Target, the FAD assembly factor SdhE from Pseudomonadota: MTGDAELETRRKRLLYRSVYRGNKENDILLGQFAQAHIEGFGALELDQYERLLNTSDNDIFDWITGKADVPPEADTPVLRQLLAFKVRF

Starting binder, a nanobody (VHH): EVKLVESGGGLVQPGGSLRLSCAASGSFSRLYLMGWYRQTPGKQRDLVADITLGGSTDYGDSVKGRFTISRDNTKNTVYLQMNSLKPEDTAVYYCYGLRGVFNEYWGQGTQVTVSS

The predicted pose of the binder on its target:
């Protein structure tokens, strides 16, 4: 099994997780973001994105709406891309 | 409500230096992302540099190695040190800030002119 096939399997899994989280606003934002960006993610970006998806929906929501500061340990290039992403609701 | 106030633009000779500053004030003025875009007449705004609250930076290709972005989180202020300026750096420089996905802010712009 090649490293490219492993990455593609991982991209599909993380795309699924982006859409089915159970918070409507987060599902829309993360779903649109993943559809636009995940095919360009390599292993490093997928690690960062998976760590983000493991974060609570409340923390993600507070960051995307500006209710709380992003802590240093969550400040990754992928999160930066997410917070700059132009979502359609 | 966040307000971005820019300073430090002006006229400089090629090879010279300028330092731009931008302070954020108002409610929720601790911004996740602060930085600078620039625009020449007839062109789109291009990223010059930005920096996150945690210190992660990104630079436009044409300014890497010549410009340095930094921020002082206690003052909610971002700085752009511009060295080795070229005529191609002539533009209006806009401070940019992002609190969250829906909270995007722009300054009024400051002119930087590099001319002999």
């Amino acid at each position: 099994m090649t490293g490219d096939a492993e990455l593609e399997t991982r991209r599909k899994r993380l795309l699924y997780r982006s859409v089915y989280r159970g918070n409507k606003e987060n599902d829309i934002l993360l779903g649109q973001f993943a559809q636009a960006h995940i095919e360009g993610f390599g292993a490093l970006e997928l690690d960062q994105y998976e760590r983000l998806l493991n974060t609570s929906d409340n923390d993600i929501f507070d960051w995307i709406t500006g209710k709380a500061d992003v802590p240093p340990e969550a400040d990754t290039p992928v999160l930066r891309q997410l917070l700059a992403f132009k979502v359609r609701f | 409500e966040v307000k971005l106030v820019e300073s430090g633009g002006g006229l400089v000779q090629p090879g010279g230096s300028l330092r731009l500053s931008c302070a954020a004030s108002g409610s929720f003025s601790r911004l996740y992302l602060m930085g600078w875009y620039r625009q020449t007449p007839g062109k789109q705004r291009d990223l010059v540099a930005d920096i996150t609250l945690g210190g992660s930076t990104d630079y436009g290709d044409s300014v890497k190695g010549r410009f340095t972005i930094s921020r002082d989180n206690t003052k909610n202020t971002v700085y752009l040190q511009m060295n080795s300026l070229k005529p191609e750096d002539t533009a209006v420089y806009y401070c940019y800030g992002l609190r969250g996905v829906f909270n995007e802010y722009w300054g009024q712009g400051t002119q930087v002119t590099v001319s002999s």

The starting binder sat on a patch of SdhE helices and loops. Its CDR3 met the target's hydrophobic Leu29, Ile64, Leu83, Val87 and Phe89, while its charged side chains paired with the target's Asp69, Arg80 and Lys86. Residues are numbered sequentially along each chain, not by an antibody scheme. All complexes were modeled, so structures and binding outcomes alike are predictions, not measurements.

## Candidate 1

CDR3 received asparagine in place of Arg99 and valine in place of Phe102. Arg99 had formed a salt bridge with the target's Asp69 and a hydrogen bond to its Gly66 backbone, while Phe102 lay against its Val87 and Phe89. In this model, the pair appeared to leave the binder worse at binding, and the starting design was kept. No reliable pose emerged. Lost charge pairing or lost hydrophobic bulk could have been responsible.

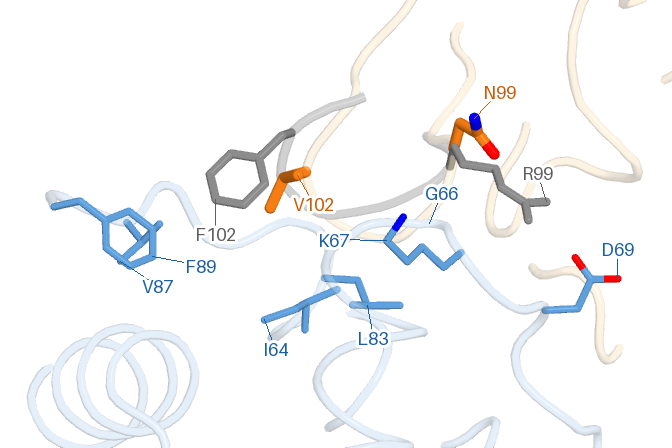
Asn99 and Val102 overlaid on the earlier pose near the target's Gly66, Asp69, Val87 and Phe89, with old side chains gray, new ones orange and target residues blue. These views use one predicted model apiece and draw its polar contacts as dashes; the text goes by what most predictions agree on, which may be fewer bonds.

## Candidate 2

This candidate had phenylalanine in place of Tyr32 (CDR1), aspartate in place of Gly54 (CDR2) and proline in place of Val101 (CDR3). Tyr32 had touched the target's Val70, Arg80 and Leu83 and hydrogen-bonded to its Asp75, which Gly54 only grazed. Val101 had met the target's Leu29, Ile64 and Leu83, with a backbone hydrogen bond to Ile64. The binder was predicted to be a far stronger hit and became the best design so far.

The pose shifted. Phe32 lay against the target's Arg80, Leu83 and Ala84, and Asp54 formed a salt bridge with Arg80, a partner the binder's Asp50 lost. Pro101 kept valine's hydrophobic contacts, but proline has no amide hydrogen, and the backbone bond to Ile64 now came from the binder's Phe102. The binder's Arg30 switched from the target's Asp69 to Asp75, its Ser29 hydrogen-bonded to Asp69, and its Thr52 lost a bond to Asp75. A new charge pair and a stiffer loop may both have helped, though no mutation was isolated.

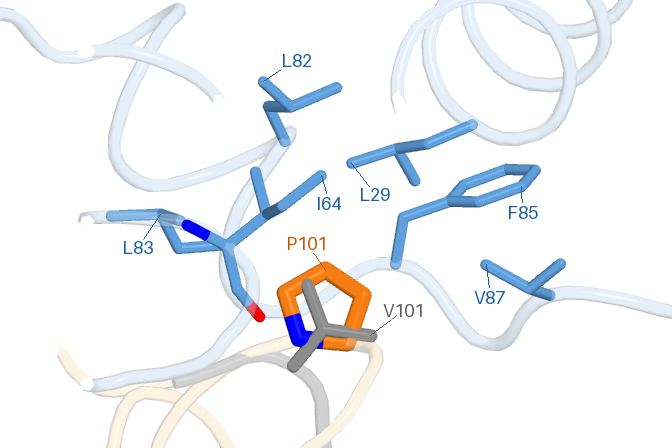
Proline in place of Val101, beside the target's Leu29, Ile64 and Leu83.

## Candidate 3

Tryptophan went in place of Asp58, a CDR2 residue that now only brushed the target's Lys86. In simulations of the complex, the variant bound far less favorably than the best design so far and was dropped. Its placement was uncertain. So faint a contact explained little, though a bulky neutral ring may have suited the lysine's surroundings less than a small acid.

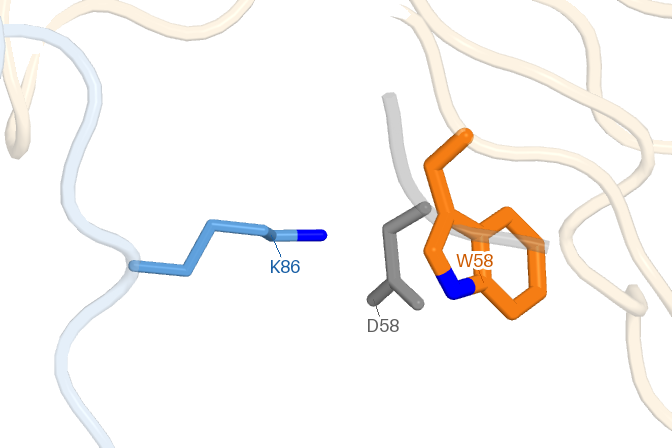
Tryptophan in place of Asp58, with the target's Lys86.

## Candidate 4

Isoleucine went in place of Phe102, which touched the target's Glu25, Leu29, Ile64, Thr65 and Phe89 and bonded to the Ile64 backbone. In the model, this appeared to leave the binder far worse at binding, so it was not kept. No dependable complex formed. Isoleucine is also hydrophobic, so shape was the likelier problem: it branches right beside the backbone.

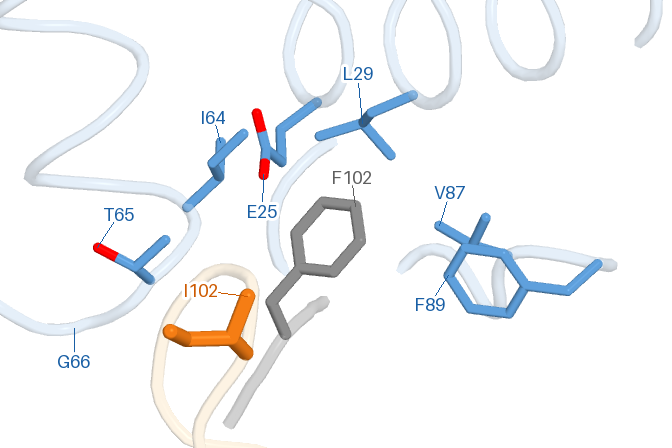
Ile102 overlaid on the earlier pose, near the target's Glu25, Ile64, Thr65 and Phe89.

## Candidate 5

CDR3 took histidine in place of Gly100, leucine in place of Pro101 and tyrosine in place of Phe102. Gly100 had skimmed the target's Ile64 and Leu83, while the other two covered the patch around its Leu29 and Ile64. The binder was a far weaker predicted hit than the best design so far and was set aside. Its pose was unresolved. Enlarging consecutive residues may have crowded the loop tip.

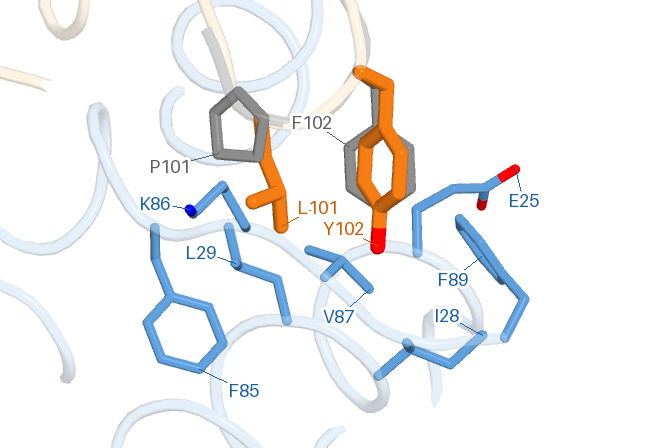
Tyr102 and Leu101 overlaid on the earlier pose, near the target's Glu25, Leu29, Val87 and Phe89.

## Candidate 6

The mutations were alanine in place of Leu33 (CDR1), glycine in place of Asp54 and glutamine in place of Leu98 (CDR3). Both leucines had rested on the target's Ala84, Leu33 also on its Lys86, and Asp54 had paired with its Arg80. The simulated variant bound far less favorably and was discarded. It had no trustworthy pose, perhaps because nonpolar cover and a salt bridge were removed together.

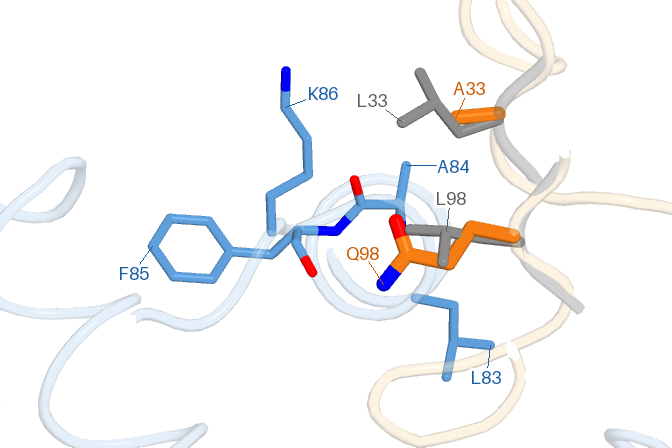
Gln98 and Ala33 overlaid on the earlier pose, near the target's Ala84 and Lys86.

## Candidate 7

This candidate carried glycine in place of Arg30, leucine in place of Gly100 and glutamate in place of Pro101. Arg30 had paired with the target's Asp75, close to its like-charged Arg80, and the other two lay by its Ile64 and Leu83. In this model, the mutations appeared to make binding far worse and were not retained. The binder could not be placed reliably. A carboxylate among hydrophobic residues was one plausible cost.

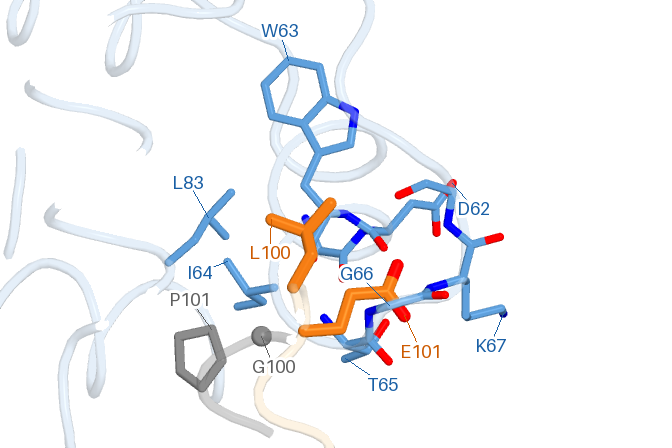
Glu101 and Leu100 overlaid on the earlier pose, near the target's Trp63, Ile64 and Leu83.

## Candidate 8

Glycine in place of Arg30, the partner of the target's Asp75, came with isoleucine in place of Pro101, which touched its Leu29, Ile64 and Leu83. The prediction was a far weaker hit, and the best design so far stood. The pose was again uncertain. Position 101 stayed nonpolar, which suggested that proline's shape, the salt bridge or both mattered.

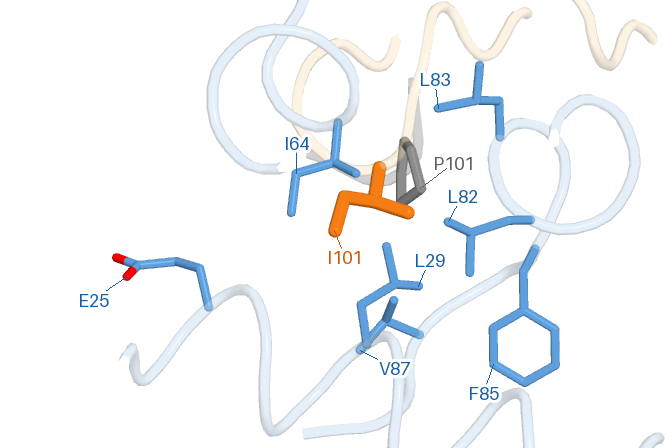
Ile101 overlaid on the earlier pose, near the target's Leu29, Ile64 and Leu83.

## Candidate 9

The binder received tyrosine in place of Phe32, glycine in place of Asp54 and lysine in place of Leu98. Phe32 had touched the target's Arg80, Leu83 and Ala84, Asp54 had paired with Arg80, and Leu98 had met Ala84. In simulations, the variant bound far less favorably and was dropped. No clear pose resulted. Removing an acid and adding a base near the target's Arg80 and Lys86 may have been electrostatically costly.

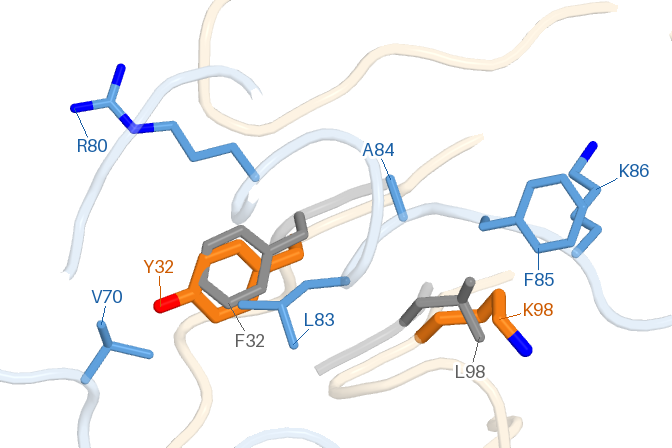
Tyr32 and Lys98 with the target's Arg80, Leu83, Ala84 and Lys86.

## Candidate 10

Leucine went in place of Phe102, whose ring lay among the target's Glu25, Leu29, Ile64, Thr65 and Phe89. In this model, the mutation appeared to leave the binder better at binding, and it became the best design so far. Leu102 gave up the target's Leu29 but kept the other contacts and the backbone bond to Ile64, while the binder's Asn103 gained contact with the target's Thr65. Unlike isoleucine, leucine branches away from the backbone, and being smaller than phenylalanine it may have let the loop settle closer.

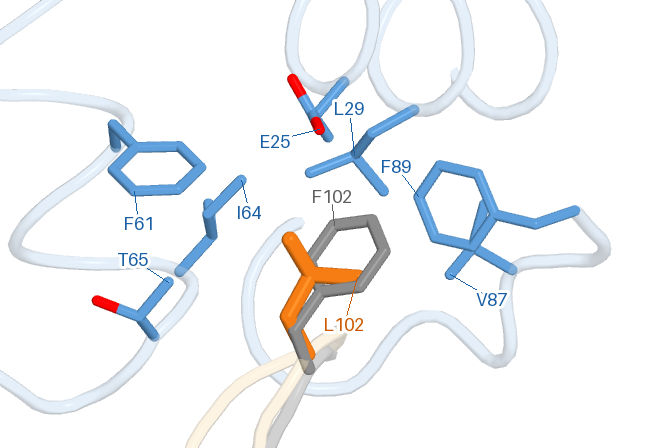
Leucine in place of Phe102, among the target's Glu25, Ile64, Thr65 and Phe89.

## Candidate 11

Methionine went in place of both Tyr96 and Leu98, and phenylalanine in place of Pro101. Tyr96 had grazed the target's Lys86, Leu98 had met its Ala84, and Pro101 its Leu29, Ile64 and Leu83. The binder was predicted to be a far weaker hit and was not kept. Its pose was unreliable. A large ring may not have fitted proline's spot, although the methionines could also have contributed.

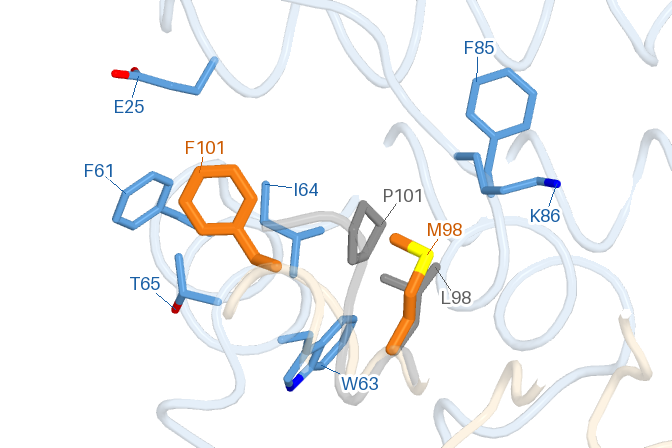
Phe101 and Met98 overlaid on the earlier pose, near the target's Phe61, Ile64 and Lys86.

## Candidate 12

Alanine went in place of Asp54, the salt-bridge partner of the target's Arg80. The simulated variant bound far less favorably than the best design so far and was discarded. It found no dependable pose. This lone mutation removed the carboxylate, suggesting that the charge pair anchored the shifted arrangement.

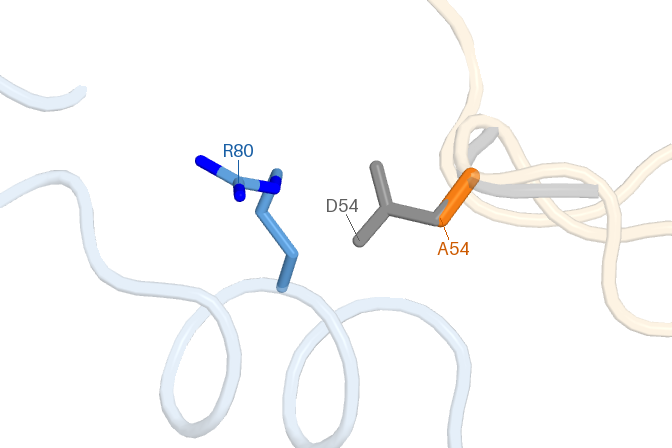
Ala54 overlaid on the earlier pose, beside the target's Arg80.

## Candidate 13

CDR1 took serine in place of Phe28, which had no steady target contact, and tyrosine in place of Phe32, which touched the target's Arg80, Leu83 and Ala84. In the model, the pair appeared to improve binding, giving a new best design so far. Ser28 also stayed clear of the target, Tyr32 kept the ring's contacts, and the binder's Arg99 regained its salt bridge with the target's Asp69. Contacts at the mutated positions did not explain the gain, which may have been indirect. Tyrosine now looked an unlikely culprit in candidate 9.

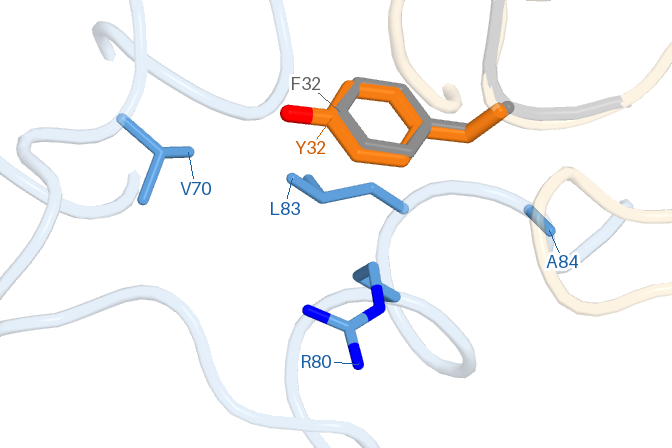
Tyrosine in place of Phe32, with the target's Val70, Arg80, Leu83 and Ala84.

## Candidate 14

Isoleucine went in place of Arg30, which paired with the target's Asp75, and leucine in place of Pro101, which met its Leu29, Ile64 and Leu83. The predicted hit was far weaker, and neither mutation was kept. Ile30 made no lasting contact. Leu101 moved to the target's Glu25, Ile64, Val87 and Phe89 and took over the Ile64 backbone bond, while the binder's Leu102 lost Glu25 and Ile64. The loop seemed to have slipped by a residue, suggesting that proline had held it in register.

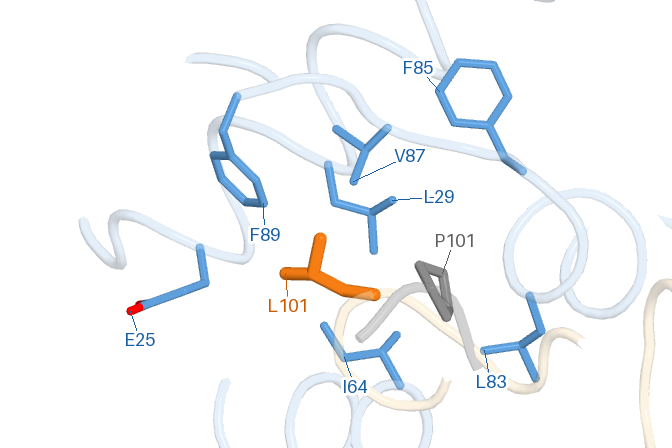
Leucine in place of Pro101, among the target's Glu25, Ile64, Val87 and Phe89.

## Candidate 15

Leucine went in place of Tyr32, which lay against the target's Arg80, Leu83 and Ala84. In simulations, the variant bound far less favorably and was dropped. Its placement was uncertain. Both phenylalanine and tyrosine had served here, so a flat ring probably covered this surface in a way leucine could not.

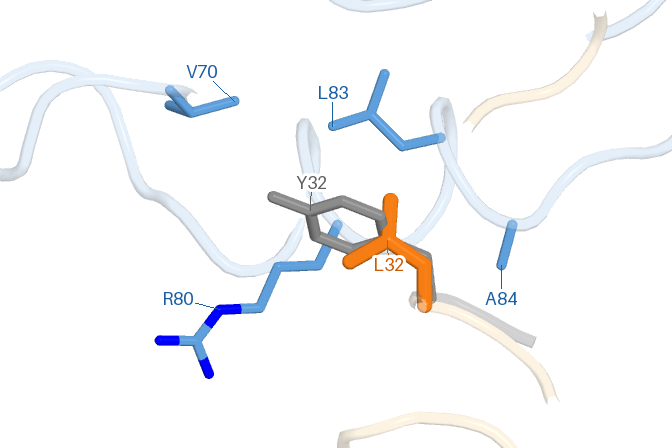
Leucine in place of Tyr32, near the target's Arg80, Leu83 and Ala84.

## Candidate 16

This candidate had phenylalanine in place of Tyr32, threonine in place of Asp54 and valine in place of Pro101. Tyr32 and Asp54 had both met the target's Arg80, and Pro101 its Leu29, Ile64 and Leu83. In this model, the set appeared to leave binding far worse and was not adopted. No reliable pose emerged. Phenylalanine had been tolerated earlier, making the lost charge or lost proline likelier causes.

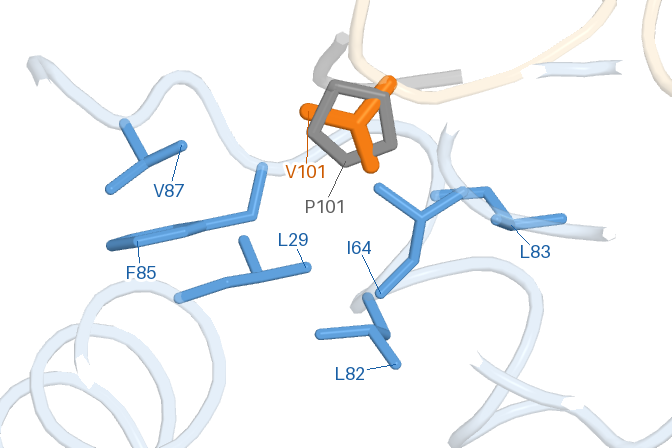
Valine in place of Pro101, near the target's Leu29, Ile64 and Leu83.

## Candidate 17

CDR3 received glutamine in place of Arg99, valine in place of Pro101 and threonine in place of Leu102. Arg99 had engaged the target's Gly66 and Asp69, and the other two had flanked its Ile64. The binder was predicted to be a far weaker hit, and the best design so far stood. The pose was unresolved. Losing a salt bridge, loop rigidity and hydrophobic bulk could each have contributed.

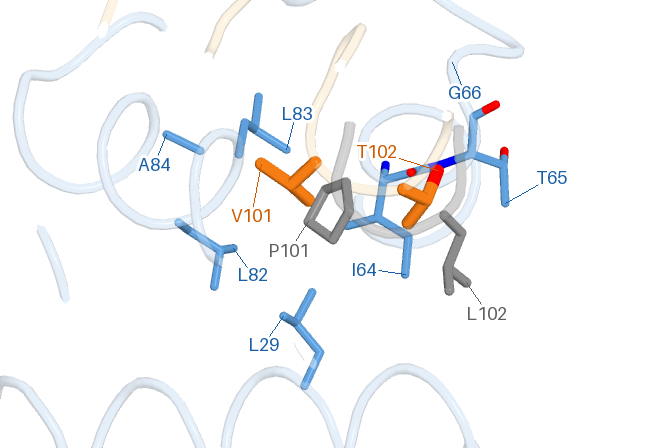
Val101 and Thr102 overlaid on the earlier pose, near the target's Leu29, Ile64, Thr65 and Leu83.

## What the predictions favored

The overall best was candidate 13, which had a confidently modeled interface and far better predicted binding than the start. It differed from the start at Ser28, Asp54, Pro101 and Leu102, position 32 having returned to tyrosine.

Final sequence: EVKLVESGGGLVQPGGSLRLSCAASGSSSRLYLMGWYRQTPGKQRDLVADITLDGSTDYGDSVKGRFTISRDNTKNTVYLQMNSLKPEDTAVYYCYGLRGPLNEYWGQGTQVTVSS

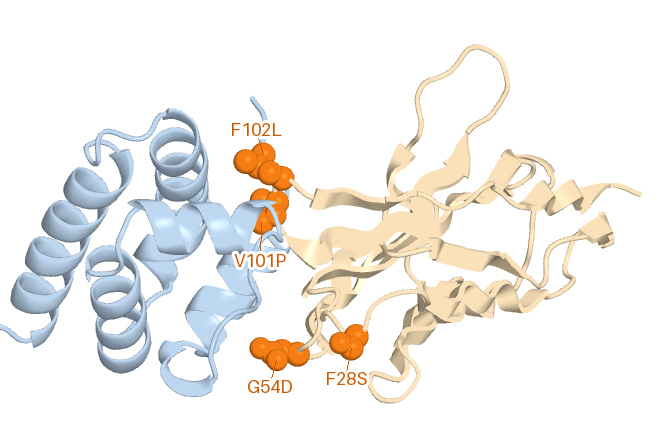
The whole final complex, with the target pale blue, the binder pale orange and side chains that differ from the start as orange spheres.

The predictions favored a compact, nonpolar CDR3 tip: proline at binder position 101 against the target's Leu29, Ile64 and Leu83, then leucine at 102 beside its Thr65 and Phe89, bonded to the Ile64 backbone. They also favored an aromatic ring at 32 over the target's Arg80, Leu83 and Ala84, and aspartate at 54 facing Arg80.

Other contacts were never tested alone. The binder's Leu33 and Leu98 covered the target's Ala84, and its Arg30, Arg99 and Asp50 paired with the target's Asp75, Asp69 and Lys86, respectively. Its framework Tyr37 also hydrogen-bonded to that lysine.

The models argued against removing the acid at binder position 54, or placing leucine at 32, tryptophan at 58 or a β-branched residue such as isoleucine at 102. Every replacement of Pro101 also fared far worse in prediction, though always alongside other mutations.